Editing a helical minibinder against a DUF4440 domain-containing protein

The surface this binder covers is mostly β-strand, with a few adjoining loops, on a DUF4440 domain-containing protein from Actinomycetota. It offers a mixture of aliphatic side chains, threonines and other polar groups, along with some accessible backbone. The binder is a 66-residue miniprotein with three helices.

The target sequence is: MSAMQDPQADGETLYREFIGAVAAKDWNAVDAILAADFQSVHTDGARDKAKEMEMLKAEDLGQLSLTDFTSTRAGDTIVATHWLSVEETINGSRLSTKPAPRLTVWRQGAAGWQIIAIANLNPA

The starting binder is: MRRRRYTREERRRMIARVEEELRELVPRMSEPQRRALRRQIRDFFKDAPDADIELFLDTLRRLRRQ

All structures and outcomes here come from computational prediction, and no affinity has been measured. Each candidate is made from the best design so far, called the parent, and is compared with it. Edits always refer to the binder.

At the start, the end of the binder's first helix lies by target A74 and T77. The second helix crosses target T72, V79 and T81 and reaches L103 and L121, while the third lies along target D37, Q39 and V41.

1. L25Y, near the end of the first helix, underperforms the parent in silico. The original leucine only grazes target T77 and I116. Tyrosine engages them more fully, packing against I116 and making a hydrogen bond with T77 that involves the backbone, but binder M29 in the following loop comes away from target A74. The larger ring may be accommodated at the expense of that loop, so the local gain does not make a better interface. The starting design remains the parent.

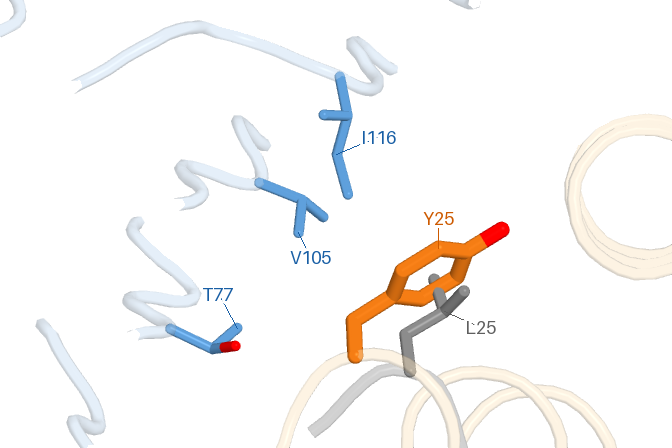
L25Y beside target T77, V105 and I116, with the old side chain in gray, the new one in orange and the target's residues in blue. In every panel, a dashed line is a polar contact in that particular model; a bond that most other predictions lack is treated as absent in the text.

2. With F44D, in the second helix, the candidate underperforms by a wide margin. The phenylalanine lies in a broad patch formed by target T81, P101, R102, L103, A119 and L121, and with aspartate there the complex can no longer be modelled with confidence. The likely reason is that a short, charged side chain leaves this largely nonpolar surface uncovered and is costly to strip of water. The nearby target arginine is apparently no compensation.

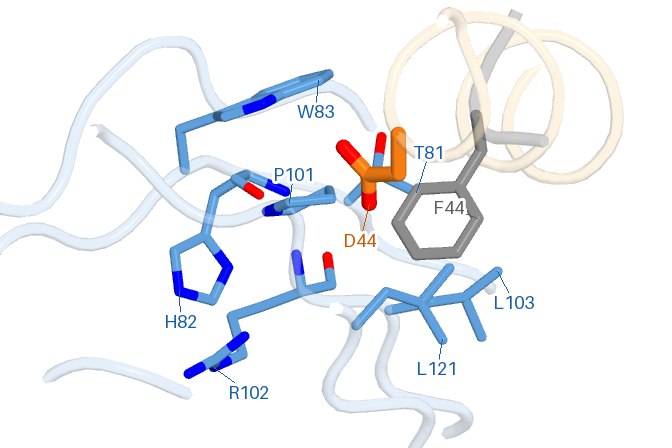
F44D laid onto the parent's pose, near target T81, P101, R102, L103 and L121.

3. L63W, toward the end of the third helix, underperforms in silico. Leucine rests against target D37 and Q39, whereas tryptophan keeps Q39 but lets go of D37. The neighbouring binder R62 also loses its hydrogen bond to target Q39. The indole is probably too bulky to sit here without disturbing that polar arrangement, and the leucine stays.

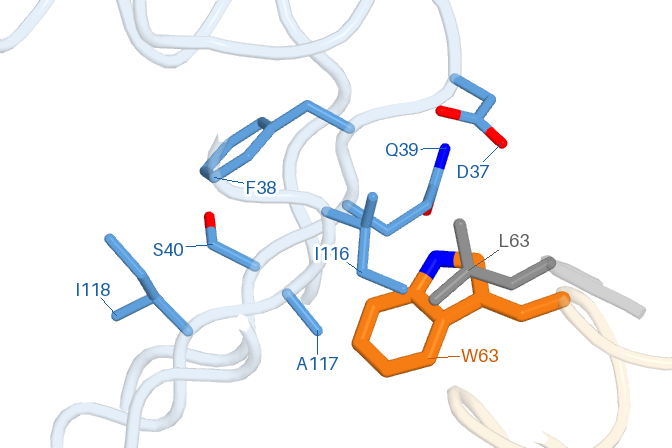
L63W with target D37, Q39, S40 and I116.

4. The triple edit F56Y/R62F/Q66R underperforms the parent. In the parent, binder F56 packs against target V41, L103 and A119, binder R62 hydrogen-bonds to target Q39, and the terminal binder Q66 touches target D37. The candidate has no reliable pose, so its contacts cannot be read. Putting a hydroxyl into a nonpolar site and removing a hydrogen-bond donor are both plausible costs, but the effects of the three edits cannot be separated.

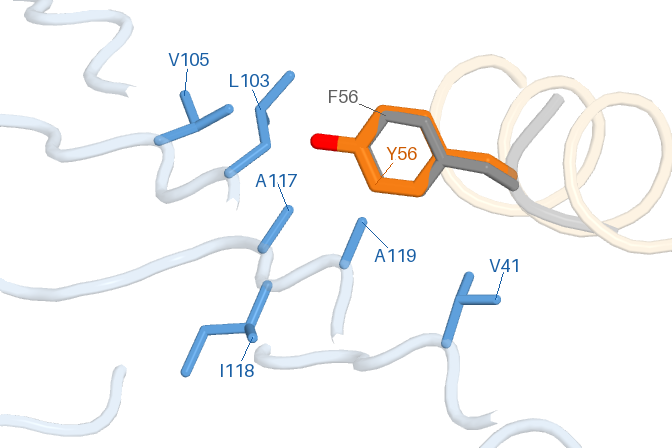
The F56Y edit among target V41, L103, V105, A117 and A119.

5. F44L comes out about level with the parent in silico. Leucine holds on to target T81, P101, R102 and L103, gives up A119 and L121, and picks up W83. Set beside the aspartate result, this suggests that the site needs a sizeable hydrophobic side chain but does not insist on an aromatic ring. With nothing gained overall, the phenylalanine is kept.

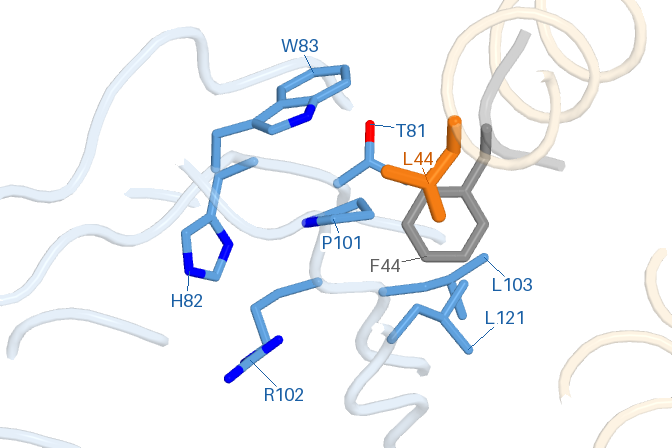
F44L with target T81, W83, P101, R102, L103 and L121.

6. F45W, one position further along the second helix, underperforms severely. Phenylalanine here touches only target L121, yet the tryptophan version yields no trustworthy complex. That modest contact does not explain so large an effect. One possibility is that binder F45 also helps pack the binder's own helices together, in a space that cannot take a larger ring.

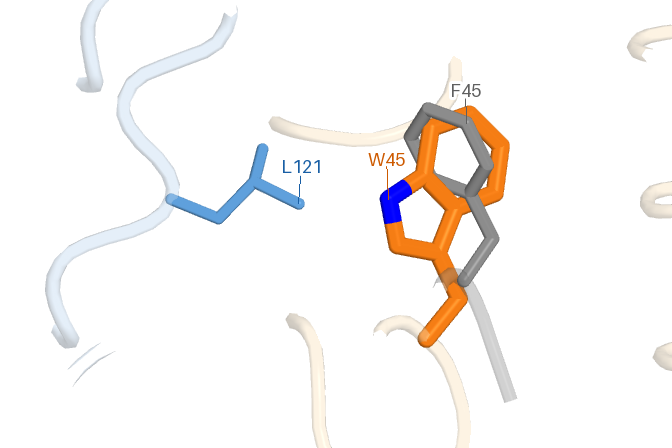
F45W next to target L121.

7. Q33E/Q40S/I41R, all in the second helix, underperforms heavily in silico. In the parent, binder Q33 hydrogen-bonds to the backbone of target R73 and packs against A74. Binder Q40 bonds to the backbone of target T70 and V79 and also to T72 and T81, while binder I41 lightly brushes target V79 and L103. No dependable pose is found for the candidate. Serine is probably too short to stand in for that glutamine, glutamate cannot donate a hydrogen bond as an amide does, and arginine brings charge to a nonpolar spot. Any of these could contribute.

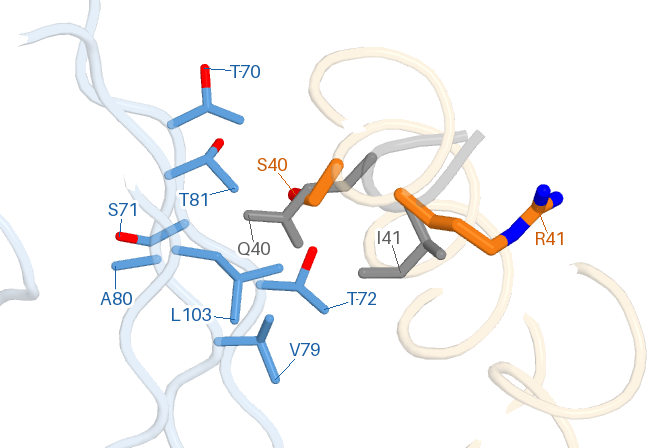
Q40S and I41R laid onto the parent's pose, near target T70, T72, V79, T81 and L103.

8. For V26H/L37N/Q40L, the candidate again underperforms the parent by a long way. Binder V26 normally sits against target A74 and T77, and binder L37 against target T72 and V79. The edits make both of these nonpolar positions polar, and they replace the hydrogen-bonding amide of binder Q40 with a hydrocarbon. The predicted placement becomes uncertain. Reversing the polar and nonpolar pattern over these strands is a reasonable explanation, though no single edit can be blamed.

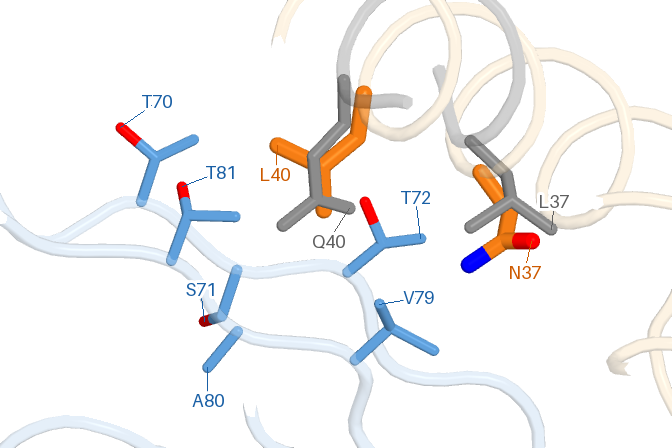
Q40L and L37N against target T70, T72, V79 and T81.

9. L37M, in the second helix, underperforms in silico. Leucine bridges target T72 and V79, while methionine retains only T72. Both side chains are hydrophobic and similar in size, so the difference is likely to be shape: the branched tip of leucine covers the valine in a way that the flexible, unbranched chain does not.

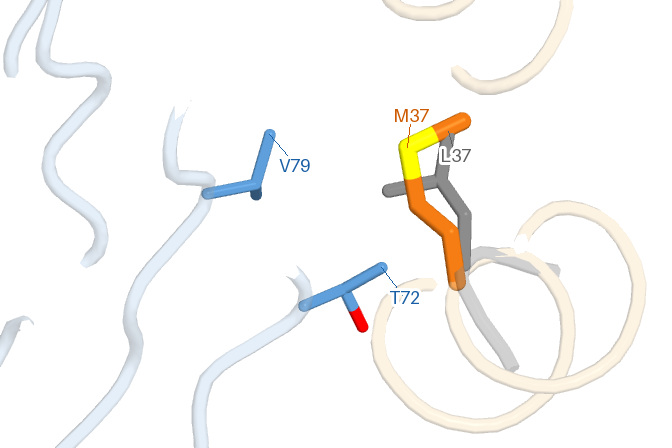
L37M beside target T72 and V79.

10. Combining Q33E/F44Y/L63N gives a candidate that underperforms sharply. The edits touch the hydrogen bond from binder Q33 to the backbone of target R73, the nonpolar patch under binder F44, and the packing of binder L63 against target D37 and Q39. The resulting model is too uncertain to interpret. Each site becomes more polar, which may be part of the problem. Q33E has now appeared in two poor candidates, but always with other edits, so its own effect is unknown. The parent is still the starting design.

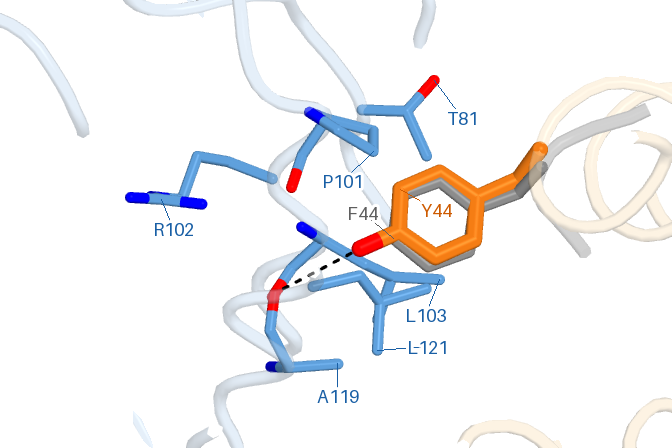
The F44Y edit with target T81, P101, R102, L103, A119 and L121.

11. T59I, in the third helix, outperforms the parent by a wide margin in silico. Threonine touches only target Q39, while isoleucine extends along the strand to S40 and V41 as well. New contacts also appear elsewhere: binder L22 reaches target V105, binder D52 meets target V41, and binder L63 meets target I116. Isoleucine keeps the β-branch of threonine but trades the hydroxyl for more hydrocarbon, which probably fills the space better and lets the helices settle against the sheet. This candidate becomes the parent.

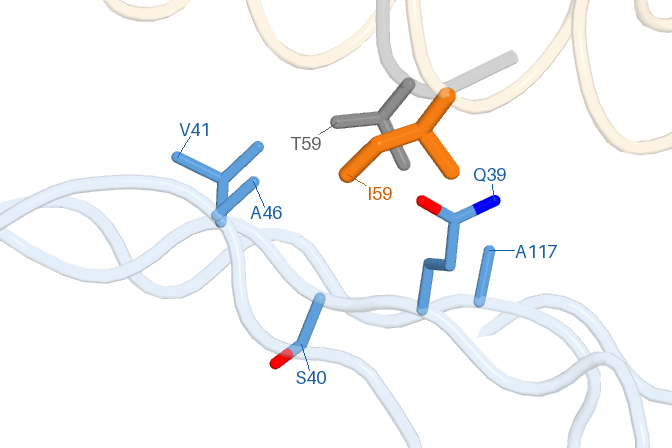
T59I with target Q39, S40, V41, A46 and A117.

12. Y6L leaves the in silico standing essentially unchanged. This position lies in the binder's N-terminal loop, and neither tyrosine nor leucine makes a persistent contact with the target. A neutral result fits a side chain away from the interface, and the edit is not carried forward.

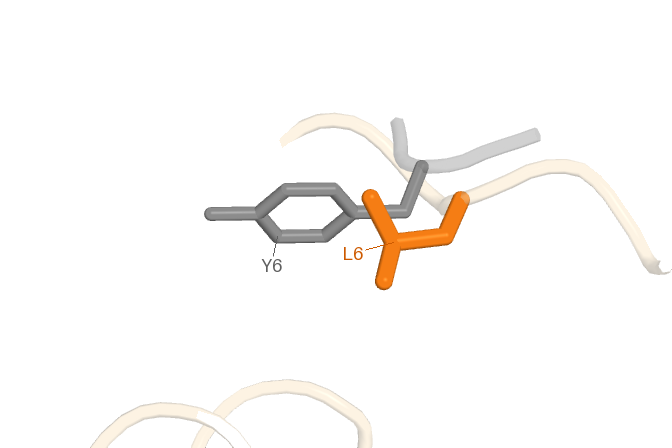
Y6L, with no target residue close enough to be drawn.

13. Q40L/F44M/R62F underperforms the parent badly. It removes the hydrogen bonds that binder Q40 makes to target T72 and to the backbone of T70 and V79, as well as the bond from binder R62 to target Q39. It also puts a flexible chain in place of the ring of binder F44. No convincing pose emerges, even with binder I59 present. Since leucine is tolerated at binder position 44, the lost polar contacts are the more natural suspects, but methionine is not tested there alone.

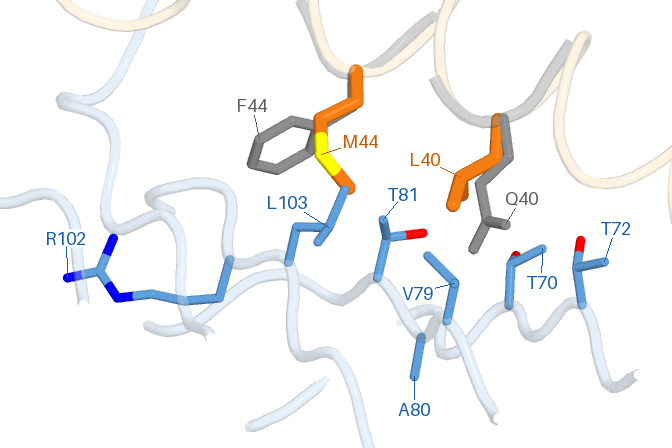
F44M and Q40L laid onto the parent's pose, near target T70, T72, V79, T81 and L103.

14. P27G, in the loop after the first helix, outperforms the parent in silico. Neither proline nor glycine has a lasting contact with the target, and the only change noted at the interface is that binder L22 slips off target V105. The contacts therefore do not account for the gain. Glycine may let the turn between the helices adopt a more comfortable geometry, though that is conjecture. The new parent carries T59I/P27G.

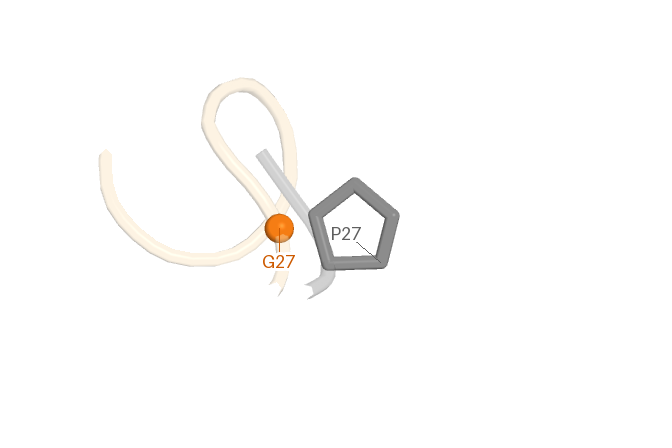
P27G, which has no target residue near enough to show.

15. With I41L, in the second helix, the candidate performs about as well as the parent. Isoleucine is at the fringe of target V79 and L103, and leucine just skims L103. Binder L37 loses its contact with target T72 and binder D52 its contact with target V41, without a clear overall penalty. Either aliphatic isomer seems acceptable here, and isoleucine is retained.

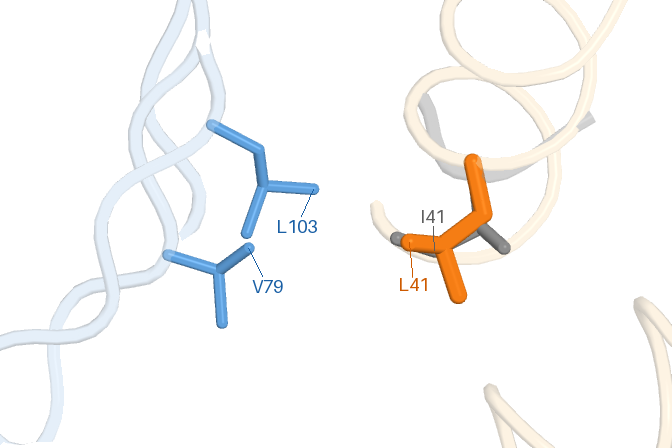
I41L near target V79 and L103.

16. Q40N underperforms dramatically in silico. Glutamine hydrogen-bonds to the backbone of target T70 and V79 and to T72 and T81, and it packs against V79 and T81. Asparagine makes none of those bonds and merely rests against T70, while binder M29 also loses target A74. The amide is the same and the side chain is only one methylene shorter, so reach appears to be decisive. This single edit shows how sensitive the position is, and it fits the poor showing of the combinations that put serine or leucine here.

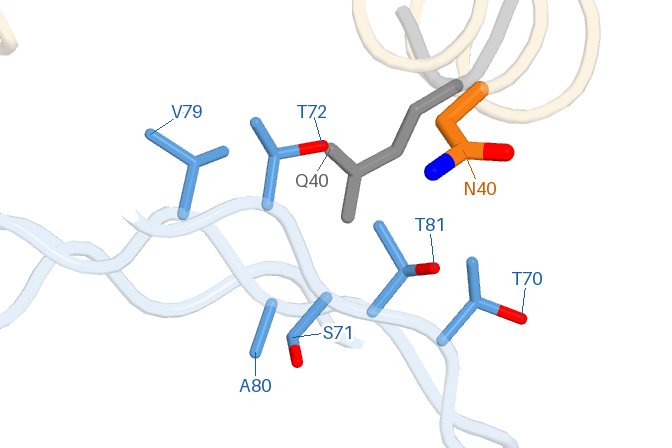
Q40N with target T70, S71, T72, V79 and T81.

17. A36Q, a turn earlier in the same helix, roughly ties with the parent. Alanine hardly reaches target T72, whereas glutamine hydrogen-bonds to it and to the backbone of target S71. The new bonds bring no net benefit, perhaps because they only repay the cost of ordering a flexible side chain and displacing water. The parent does not change.

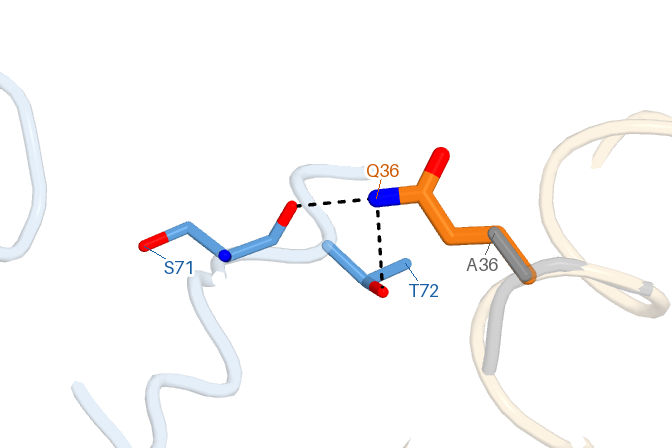
A36Q beside target S71 and T72.

18. L25I makes no appreciable difference in silico. Leucine has a glancing contact with target T77, and isoleucine has similarly faint contacts with T77 and I116. Taken with the tyrosine result, this suggests a peripheral position that accepts a medium aliphatic side chain but is less suited to a large aromatic one. Leucine stays.

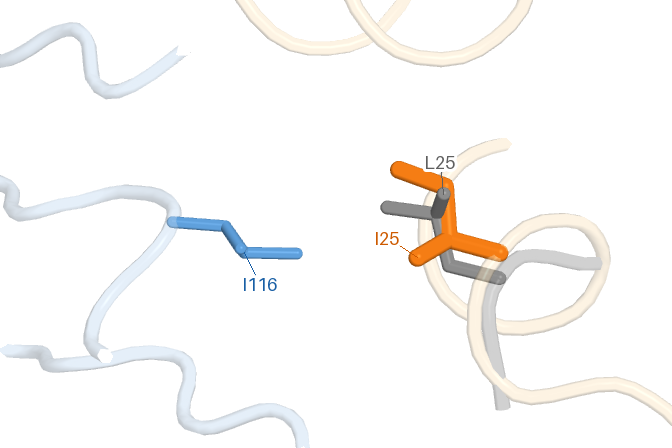
L25I next to target I116.

19. M14A/V26A/A36Q outperforms the parent in silico. Binder position 14, in the first helix, has no regular target contact before or after. At binder position 26, alanine keeps target T77 but gives up A74, and binder Q36 again bonds to target T72 and the backbone of S71. Elsewhere, binder L22 regains target V105 and binder Q40 adds packing against target T70. Because A36Q alone is neutral, the gain probably involves one or both alanines, alone or in concert with the glutamine. Alanine favours helices, and a smaller residue at position 26 might let the first helix approach more closely, but neither idea is isolated. All three edits are carried forward.

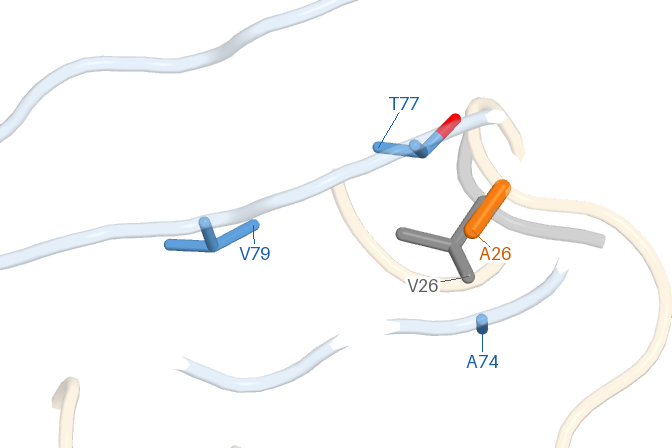
The V26A edit with target A74, T77 and V79.

This last candidate is the best design overall. It carries M14A/V26A/P27G/A36Q/T59I, far outperforms the starting design in silico, and has a confidently predicted interface.

The final sequence is: MRRRRYTREERRRAIARVEEELRELAGRMSEPQRRQLRRQIRDFFKDAPDADIELFLDILRRLRRQ

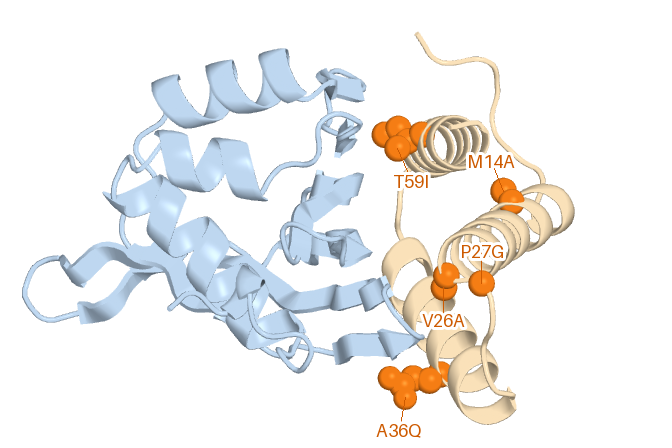
The whole final complex, with the target in pale blue, the binder in pale orange and the side chains that differ from the start as orange spheres.

For this target, the predictions favor a precisely placed polar side chain surrounded by well-fitted hydrophobic ones. Binder position 40 wants glutamine, long enough to hydrogen-bond among target T70, T72, V79 and T81. Binder position 44 wants phenylalanine or leucine over the patch around target P101 and L103. At binder position 37, leucine is preferred for covering target T72 and V79, and at position 59, isoleucine against the strand at target Q39 and S40 gives the largest gain of any edit.

Around this core, the favored design keeps binder F45 on target L121, binder F56 on target V41 and L103, and binder L63 on target D37 and I116. It also keeps the hydrogen bonds from binder Q33 to the backbone of target R73 and from binder R62 to target Q39, although Q33, F56 and R62 are changed only in combinations. Glycine is preferred to proline in the loop at binder position 27.

The predictions argue against shortening binder Q40, putting aspartate at position 44, using methionine at 37, or introducing tyrosine at 25 or tryptophan at 45 or 63. Extra hydrogen bonds at the rim do not by themselves improve the modelled interface, and a larger side chain is worth having only when its neighbours can keep their own contacts.